User: The target is a helix-turn-helix domain-containing protein.

Target sequence: MRILLLGRMPSQKVSGLRGSLQAAADRLWTVEDVSAFLGVPVGTLYQWRHRRIGPPAAKVGRHLRYDPVAVRTWLTEQAA

Starting minibinder: EEEDPSGPEWDRRMFRAMKRIAREVRRLVRAGEYDRAAERLMIFRVNRRIYEKLKAEEAAEAAAQ

The predicted pose of the binder on its target:
């Protein structure tokens, strides 16, 4: 079978999966987006995360990402 | 009228940031943007509460030394 002559699997399937993962990640906020939304410096967000307070964040690669829905939910819970 | 308090650089930045939000709330109210003003006011109050909590924790840590 010489399908391997073209090398690894065609990128079409990988591109489709990668496109879906990138679309989901693109809906997330960066630390700069949250900084602008909450009106706090980026350094403050890092301090809050270190102290295990502040809005929930996840690492995507080496970057922090925030779900905007989770940020707004967190904000409402803090205000209650 | 208010001046930044003496302290670490991050304290001054946070103090200025909270003042900026407070001015934004006033601007939105004057413009009749009440829903936006209410959201910014809620954010200001949450930020202030967290800031005060951290300052209290820092003071308690210093007293324990």
């Amino acid at each position: 079978m010489r399908i391997l002559l073209l090398g690894r699997m065609p990128s079409q399937k990988v591109s489709g999966l990668r496109g879906s993962l990138q679309a989901a990640a693109d809906r997330l906020w960066t630390v700069e987006d949250v900084s602008a939304f909450l009106g706090v410096p980026v350094g403050t967000l890092y301090q809050w995360r270190h102290r295990r307070i502040g809005p929930p964040a996840a690492k995507v690669g080496r970057h922090l990402r925030y779900d905007p829905v989770a940020v707004r939910t967190w904000l409402t819970e803090q205000a209650a | 009228e208010e001046e930044d308090p003496s302290g670490p650089e991050w304290d001054r930045r946070m103090f200025r940031a909270m003042k900026r939000i407070a001015r934004e709330v006033r601007r939105l109210v004057r413009a009749g943007e009440y829903d936006r003003a209410a959201e910014r006011l809620m954010i200001f109050r949450v930020n202030r509460r967290i800031y005060e909590k951290l300052k209290a924790e820092e003071a308690a840590e210093a007293a324990a030394q």

The structures and binding effects here are all model predictions, so experiments might show something different.

For the first round, true or false: editing the binder with A17G, I21V and R49K strengthens binding to the target.

Advisor: True, predicted binding improves, and this becomes the parent sequence. In binder helix 2, Lys49 keeps the hydrogen bond that arginine makes to the backbone of target Gln78. In helix 1, the smaller Gly17 and Val21 only graze the target around Gly39, where Ile21 packs in the starting design. Binder Trp10 also stops packing against target Gln47. These contacts don't explain the gain.

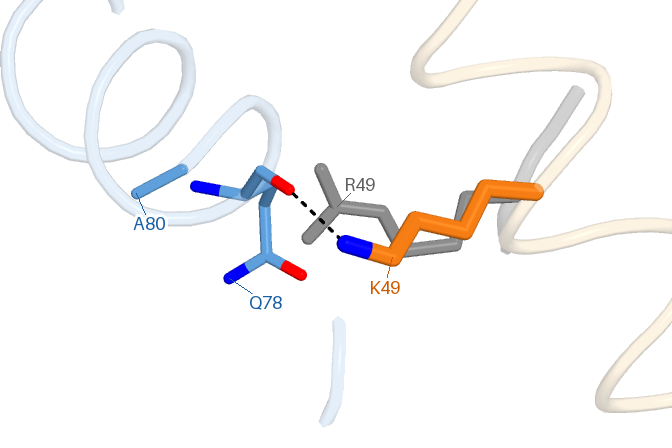
R49K near target Gln78 and Ala80, with the old binder overlaid on the new pose, the old side chain gray, the new one orange and target residues blue. Dashes in these pictures mark polar contacts in a single prediction; the text follows the consensus of the predictions, so the two can differ.

User: How do W10V, M42F and L54H look for binding?

Advisor: Poor; predicted binding deteriorates sharply, and the variant cannot be placed reliably on the target. In the parent sequence, Trp10 hydrogen-bonds to target Thr44, Met42 lies against target Leu75, Thr76 and Ala79, and Leu54 rests on target Arg51 and Ile53. Valine loses the indole ring, phenylalanine is stiffer than methionine, and histidine is more polar than leucine. Any of these could matter.

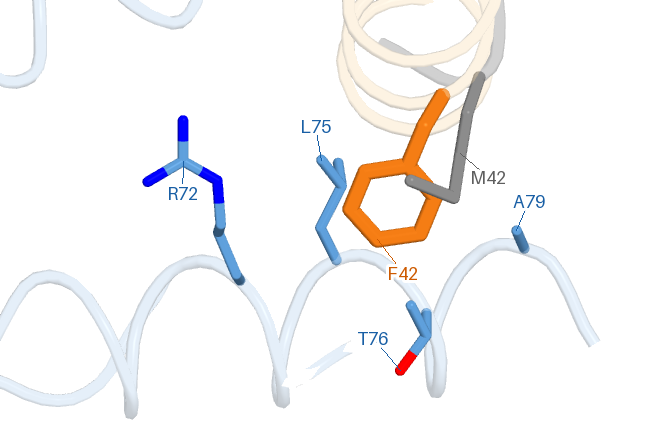
M42F overlaid on the earlier design's pose, beside target Arg72, Leu75, Thr76 and Ala79.

User: Should I prioritize E2Y, I50A and E57Q when choosing which binders to make?

Advisor: No, deprioritize them; predicted binding falls. Binder Ile50 packs against target Trp48 and Trp74, whereas alanine reaches only Trp48. Binder Gln57 trades a salt bridge with target Arg51 for packing against Arg51 and Ile53, and Tyr2, in a binder loop, finds no lasting contact. New contacts from binder Asn47 and Lys53 apparently don't make up for the lost hydrophobic bulk or charge pairing.

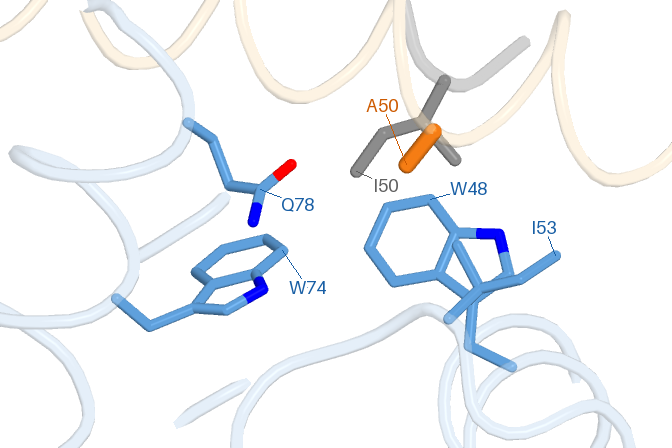
I50A with target Trp48, Ile53, Trp74 and Gln78.

User: Predict the direction in which W10Q and I43G shift affinity for the target.

Advisor: Downward; predicted affinity drops steeply, and no dependable bound arrangement emerges. In the parent sequence, Ile43 sits against a hydrophobic patch of target Phe37, Leu38 and Leu75. Glycine has no side chain to cover it and tends to destabilize helices. That is a plausible cause, but this round also replaces binder Trp10, the hydrogen-bond partner of target Thr44.

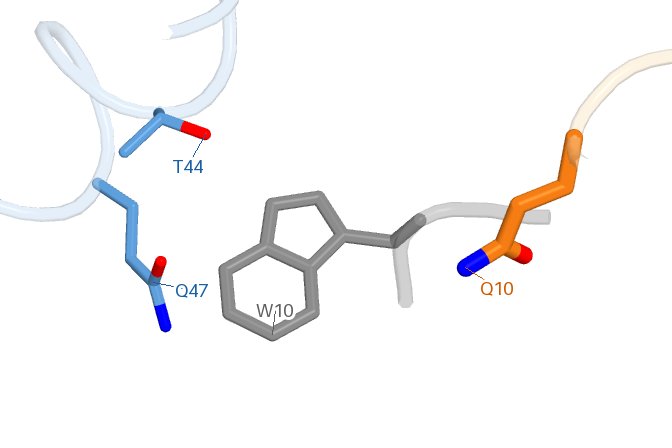
W10Q overlaid on the earlier design's pose, near target Thr44 and Gln47.

User: True or false: N47I with K53R strengthens binding.

Advisor: False; modelled binding gets much weaker. Binder Asn47 hydrogen-bonds to the backbone of target Leu38. Isoleucine packs against target Val40 and Trp48 instead, but its side chain cannot form that bond, which may leave a polar backbone group covered and without a partner. Binder Arg53 merely brushes target Ile53, where lysine has no stable contact.

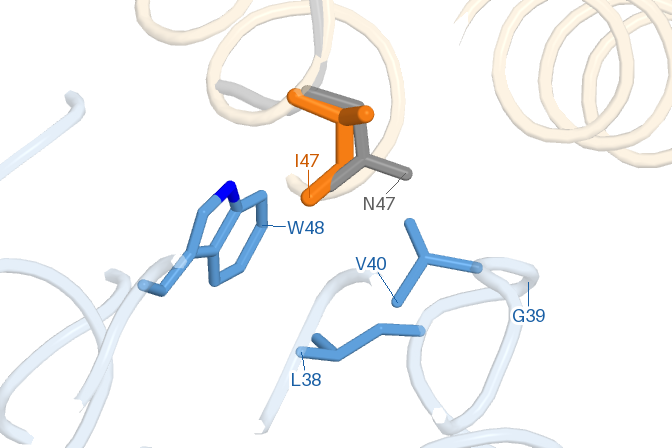
N47I among target Leu38, Gly39, Val40 and Trp48.

User: How does E39W with N47V look for binding?

Advisor: Poor; binding is expected to weaken. Binder Glu39 forms a salt bridge with target Arg72 and leans on Phe37, while tryptophan lies against Arg72 and Leu75 with no charge to offer. Binder Val47 meets target Val40 but gives up the bond to Leu38. Both edits exchange a polar interaction for packing, and either exchange could be the cost.

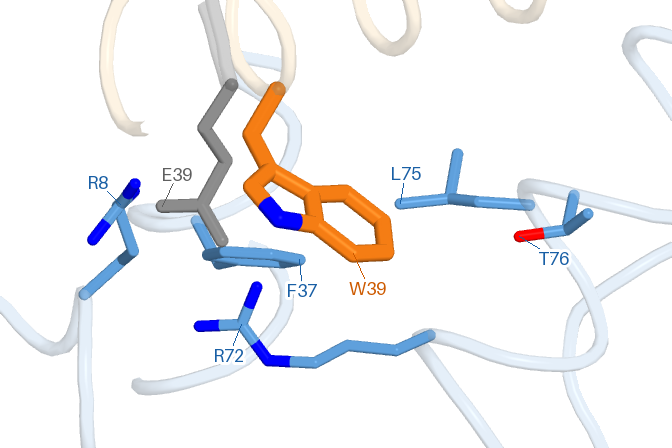
E39W with target Arg8, Phe37, Arg72, Leu75 and Thr76.

User: Should I prioritize a binder carrying P5T and R13V?

Advisor: No; computed binding falls a long way. Binder Pro5, in a loop, packs against target Gln47, and threonine loses that contact. In binder helix 1, Val13 settles against target Pro41, which arginine only skims. Losing proline's rigidity or arginine's helix preference might unsettle this end of the binder, but the contacts alone don't explain so large a drop.

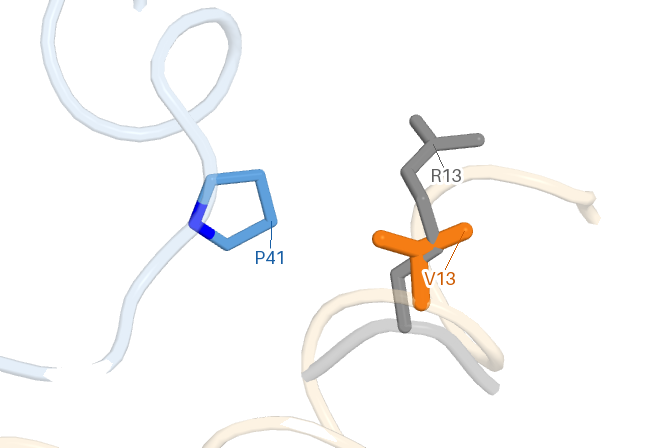
R13V next to target Pro41.

User: Which way do N47Q and L54I shift affinity?

Advisor: Downward; predicted affinity drops greatly, and the binder's placement becomes uncertain. Both edits look conservative, but glutamine's extra carbon may put its amide out of position for the backbone of target Leu38. Isoleucine branches closer to the backbone than leucine and may fit differently against target Arg51 and Ile53. The two effects can't be separated.

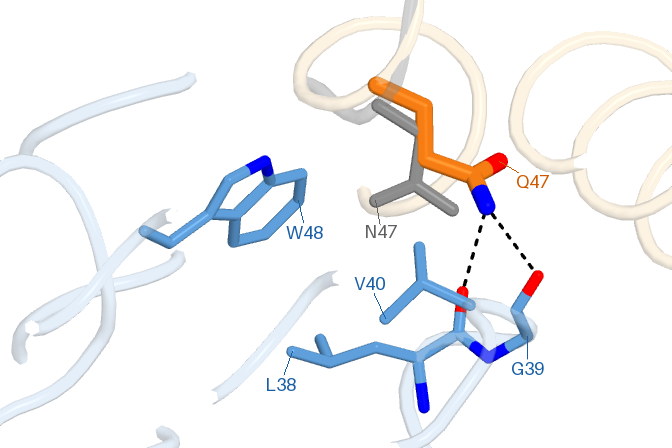
N47Q with target Leu38, Gly39, Val40 and Trp48.

User: True or false: D11L with V29T strengthens binding.

Advisor: True, modelled binding improves, and both edits join the parent sequence. Neither helix 1 position holds a contact with the target before or after, so the effect is presumably indirect, perhaps a shift in how the helix sits. Binder Trp10 gains a backbone hydrogen bond to target Thr44 and packing against Gln47 and Arg51. Meanwhile, binder Met14 leaves target Val40, and target Arg51 loses its packing with binder Leu54 and its salt bridge with binder Glu57. Neither edit can take the credit alone.

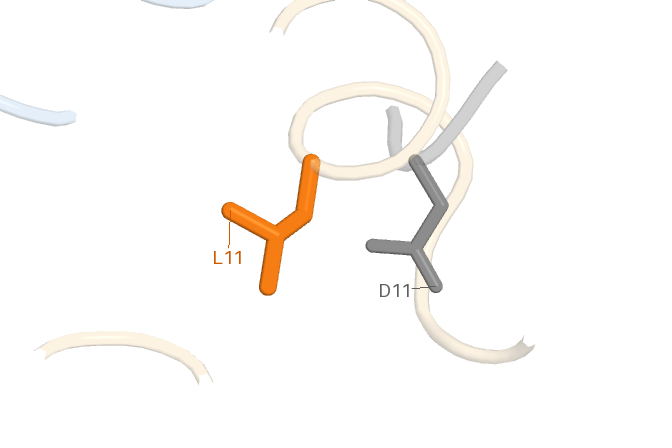
D11L with the old binder overlaid on the new pose and no target residue near enough to draw.

User: How do N47P and L54Q look for binding?

Advisor: Poor; predicted binding is far weaker than for the new parent sequence, with no trustworthy pose. Proline at binder position 47 cannot supply the hydrogen bond to target Leu38 and probably distorts helix 2. Glutamine at binder position 54 also puts a polar group where leucine lies against the hydrophobic target Ile53.

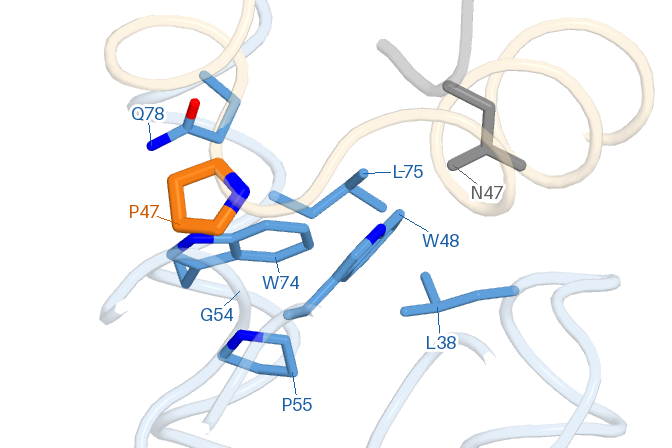
N47P overlaid on the earlier design's pose, with target Leu38, Trp48, Gly54, Pro55, Trp74, Leu75 and Gln78.

User: Does R40Q with I43V deserve priority?

Advisor: No, deprioritize it; expected binding falls. Binder Arg40 hydrogen-bonds to the backbone of target Phe37, a residue the shorter glutamine hardly reaches. Binder Val43, one carbon smaller than isoleucine, keeps target Leu38 and Leu75 but loses Phe37. Both edits loosen the hold on the same residue, which suggests that it matters.

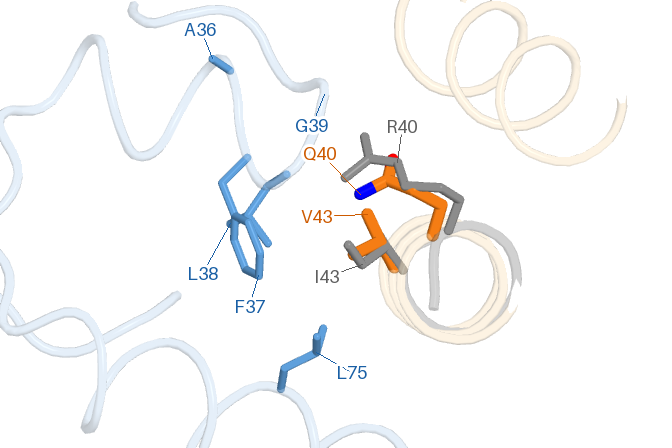
I43V and R40Q with target Ala36, Phe37, Leu38, Gly39 and Leu75.

User: Predict the direction in which K19M, D35E and E61K shift affinity.

Advisor: Neither direction; predicted affinity is about the same, so the parent sequence stays. Binder positions 19 and 35 make no persistent contact in either version. Binder Glu61 only grazes target Arg51, and lysine loses that touch. Even a charge reversal seems tolerable at such a peripheral position.

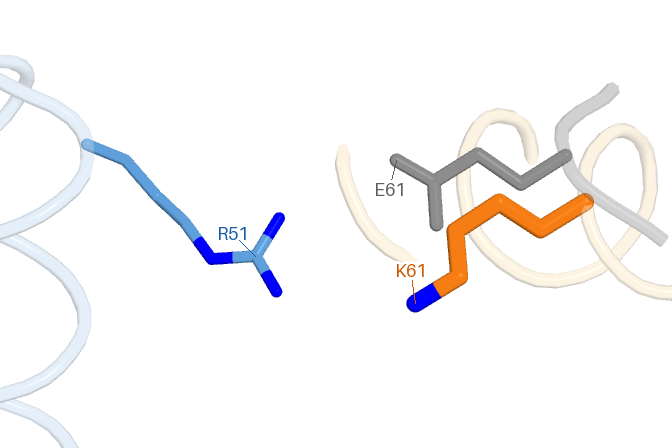
E61K and target Arg51.

User: True or false: I50W with L54Q strengthens binding.

Advisor: False; computed binding gets far weaker. Binder Trp50 keeps isoleucine's contacts with target Trp48 and Trp74 and adds Ile53. Binder Gln54 loses leucine's packing against target Ile53, only brushing it, Trp48 and Arg51. The large ring may crowd the site, or the loss of leucine may be responsible, since the earlier variant with L54Q also fares badly.

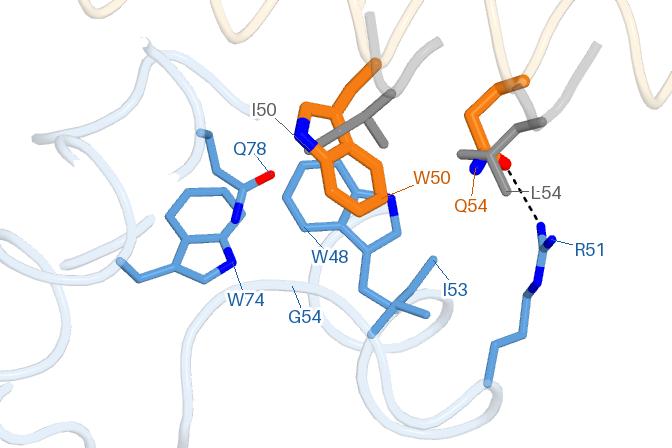
I50W and L54Q with target Trp48, Arg51, Ile53, Gly54, Trp74 and Gln78.

User: How does R40M with N47K look for binding?

Advisor: Poor; predicted binding deteriorates severely, and the binder has no well-defined position on the target. In the parent sequence, Arg40 and Asn47 bond to the backbones of neighboring target residues, Phe37 and Leu38. Methionine's side chain cannot donate a hydrogen bond. Lysine's can, but it is longer than asparagine and charged, so both anchors are plausibly lost.

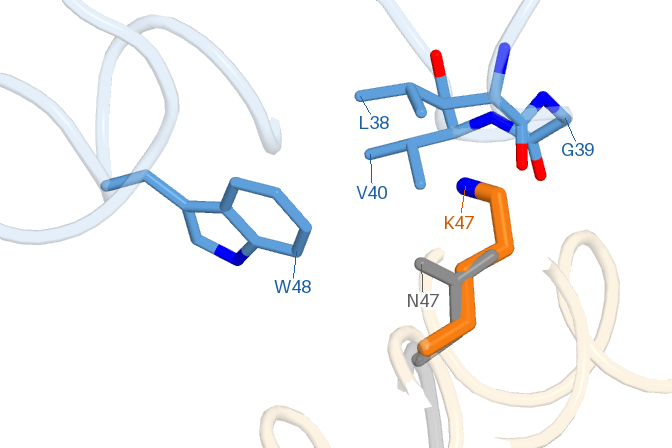
N47K overlaid on the earlier design's pose, near target Leu38, Gly39, Val40 and Trp48.

User: Should I put E39Y with I50Q high on my list?

Advisor: No; modelled binding falls sharply. Binder Tyr39 replaces the salt bridge to target Arg72 with a hydrogen bond and packs against Phe37 and Leu75. Binder Gln50 hydrogen-bonds to target Gln78 but abandons Trp48 and Trp74, and binder Ile43 comes away from target Phe37. The new bonds seem a poor exchange for charge pairing and hydrophobic cover.

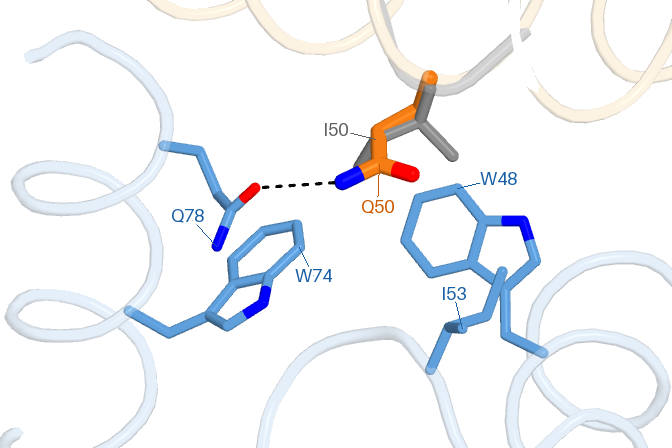
I50Q with the old binder overlaid on the new pose, among target Trp48, Ile53, Trp74 and Gln78.

User: In which direction do M14L, K53F and L54V move affinity?

Advisor: Downward; affinity is predicted to drop a great deal. Binder Leu14 keeps methionine's packing against target Thr44 and Trp48 and adds Val40, while binder Trp10 gains target Trp48. However, binder Phe53 loses lysine's light touch on target Ile53, and binder Val54 only skims target Arg51 and Ile53. Shortening Leu54 may outweigh the added packing, though this round doesn't isolate it.

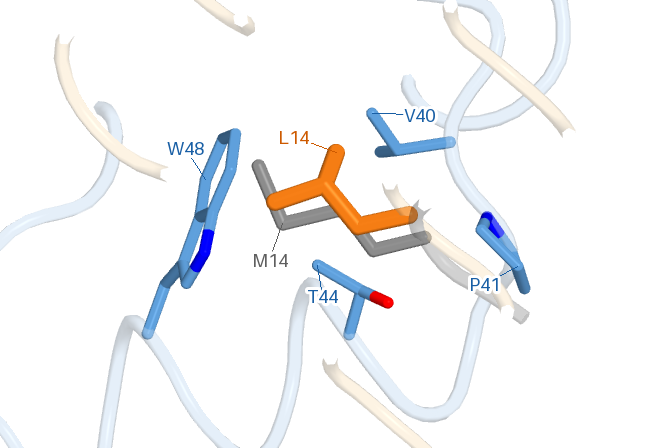
M14L with target Val40, Pro41, Thr44 and Trp48.

User: Which design comes out best overall?

Advisor: The parent sequence carrying D11L, A17G, I21V, V29T and R49K. Its predicted binding is far better than the starting design's, and its interface is modelled with confidence.

Final sequence: EEEDPSGPEWLRRMFRGMKRVAREVRRLTRAGEYDRAAERLMIFRVNRKIYEKLKAEEAAEAAAQ

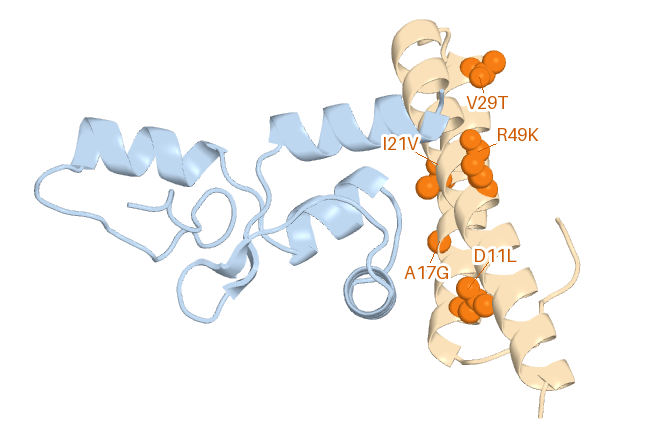
The whole final complex, with the target pale blue, the binder pale orange and side chains that differ from the start as orange spheres.

User: What does this target want from a binder?

Advisor: The predictions favor a helix with medium-sized hydrophobic side chains along one face. Binder Ile43 covers target Phe37, Leu38 and Leu75, binder Ile50 meets target Trp48 and Trp74, and binder Leu54 rests on target Ile53. Binder Met42 and Val46 add packing around target Leu75 and Ala79. From helix 1, the aromatic Trp10 and flexible Met14 together cover target Thr44, Gln47, Trp48 and Arg51.

They also favor well-placed polar groups. Binder Arg40, Asn47 and Lys49 hydrogen-bond to the target backbone at Phe37, Leu38 and Gln78, respectively, while the acidic binder Glu39 and Glu58 pair with target Arg72 and Arg51.

Every round combines edits, so preferences at single positions are inferences. Still, the predictions argue against replacing binder Asn47, Trp10 or Leu54, shrinking Ile43, neutralizing Glu39 or Arg40, or making Ile50 tiny, bulky or polar. They favor keeping that core and exploring helix 1 positions at or beyond the edge of the interface.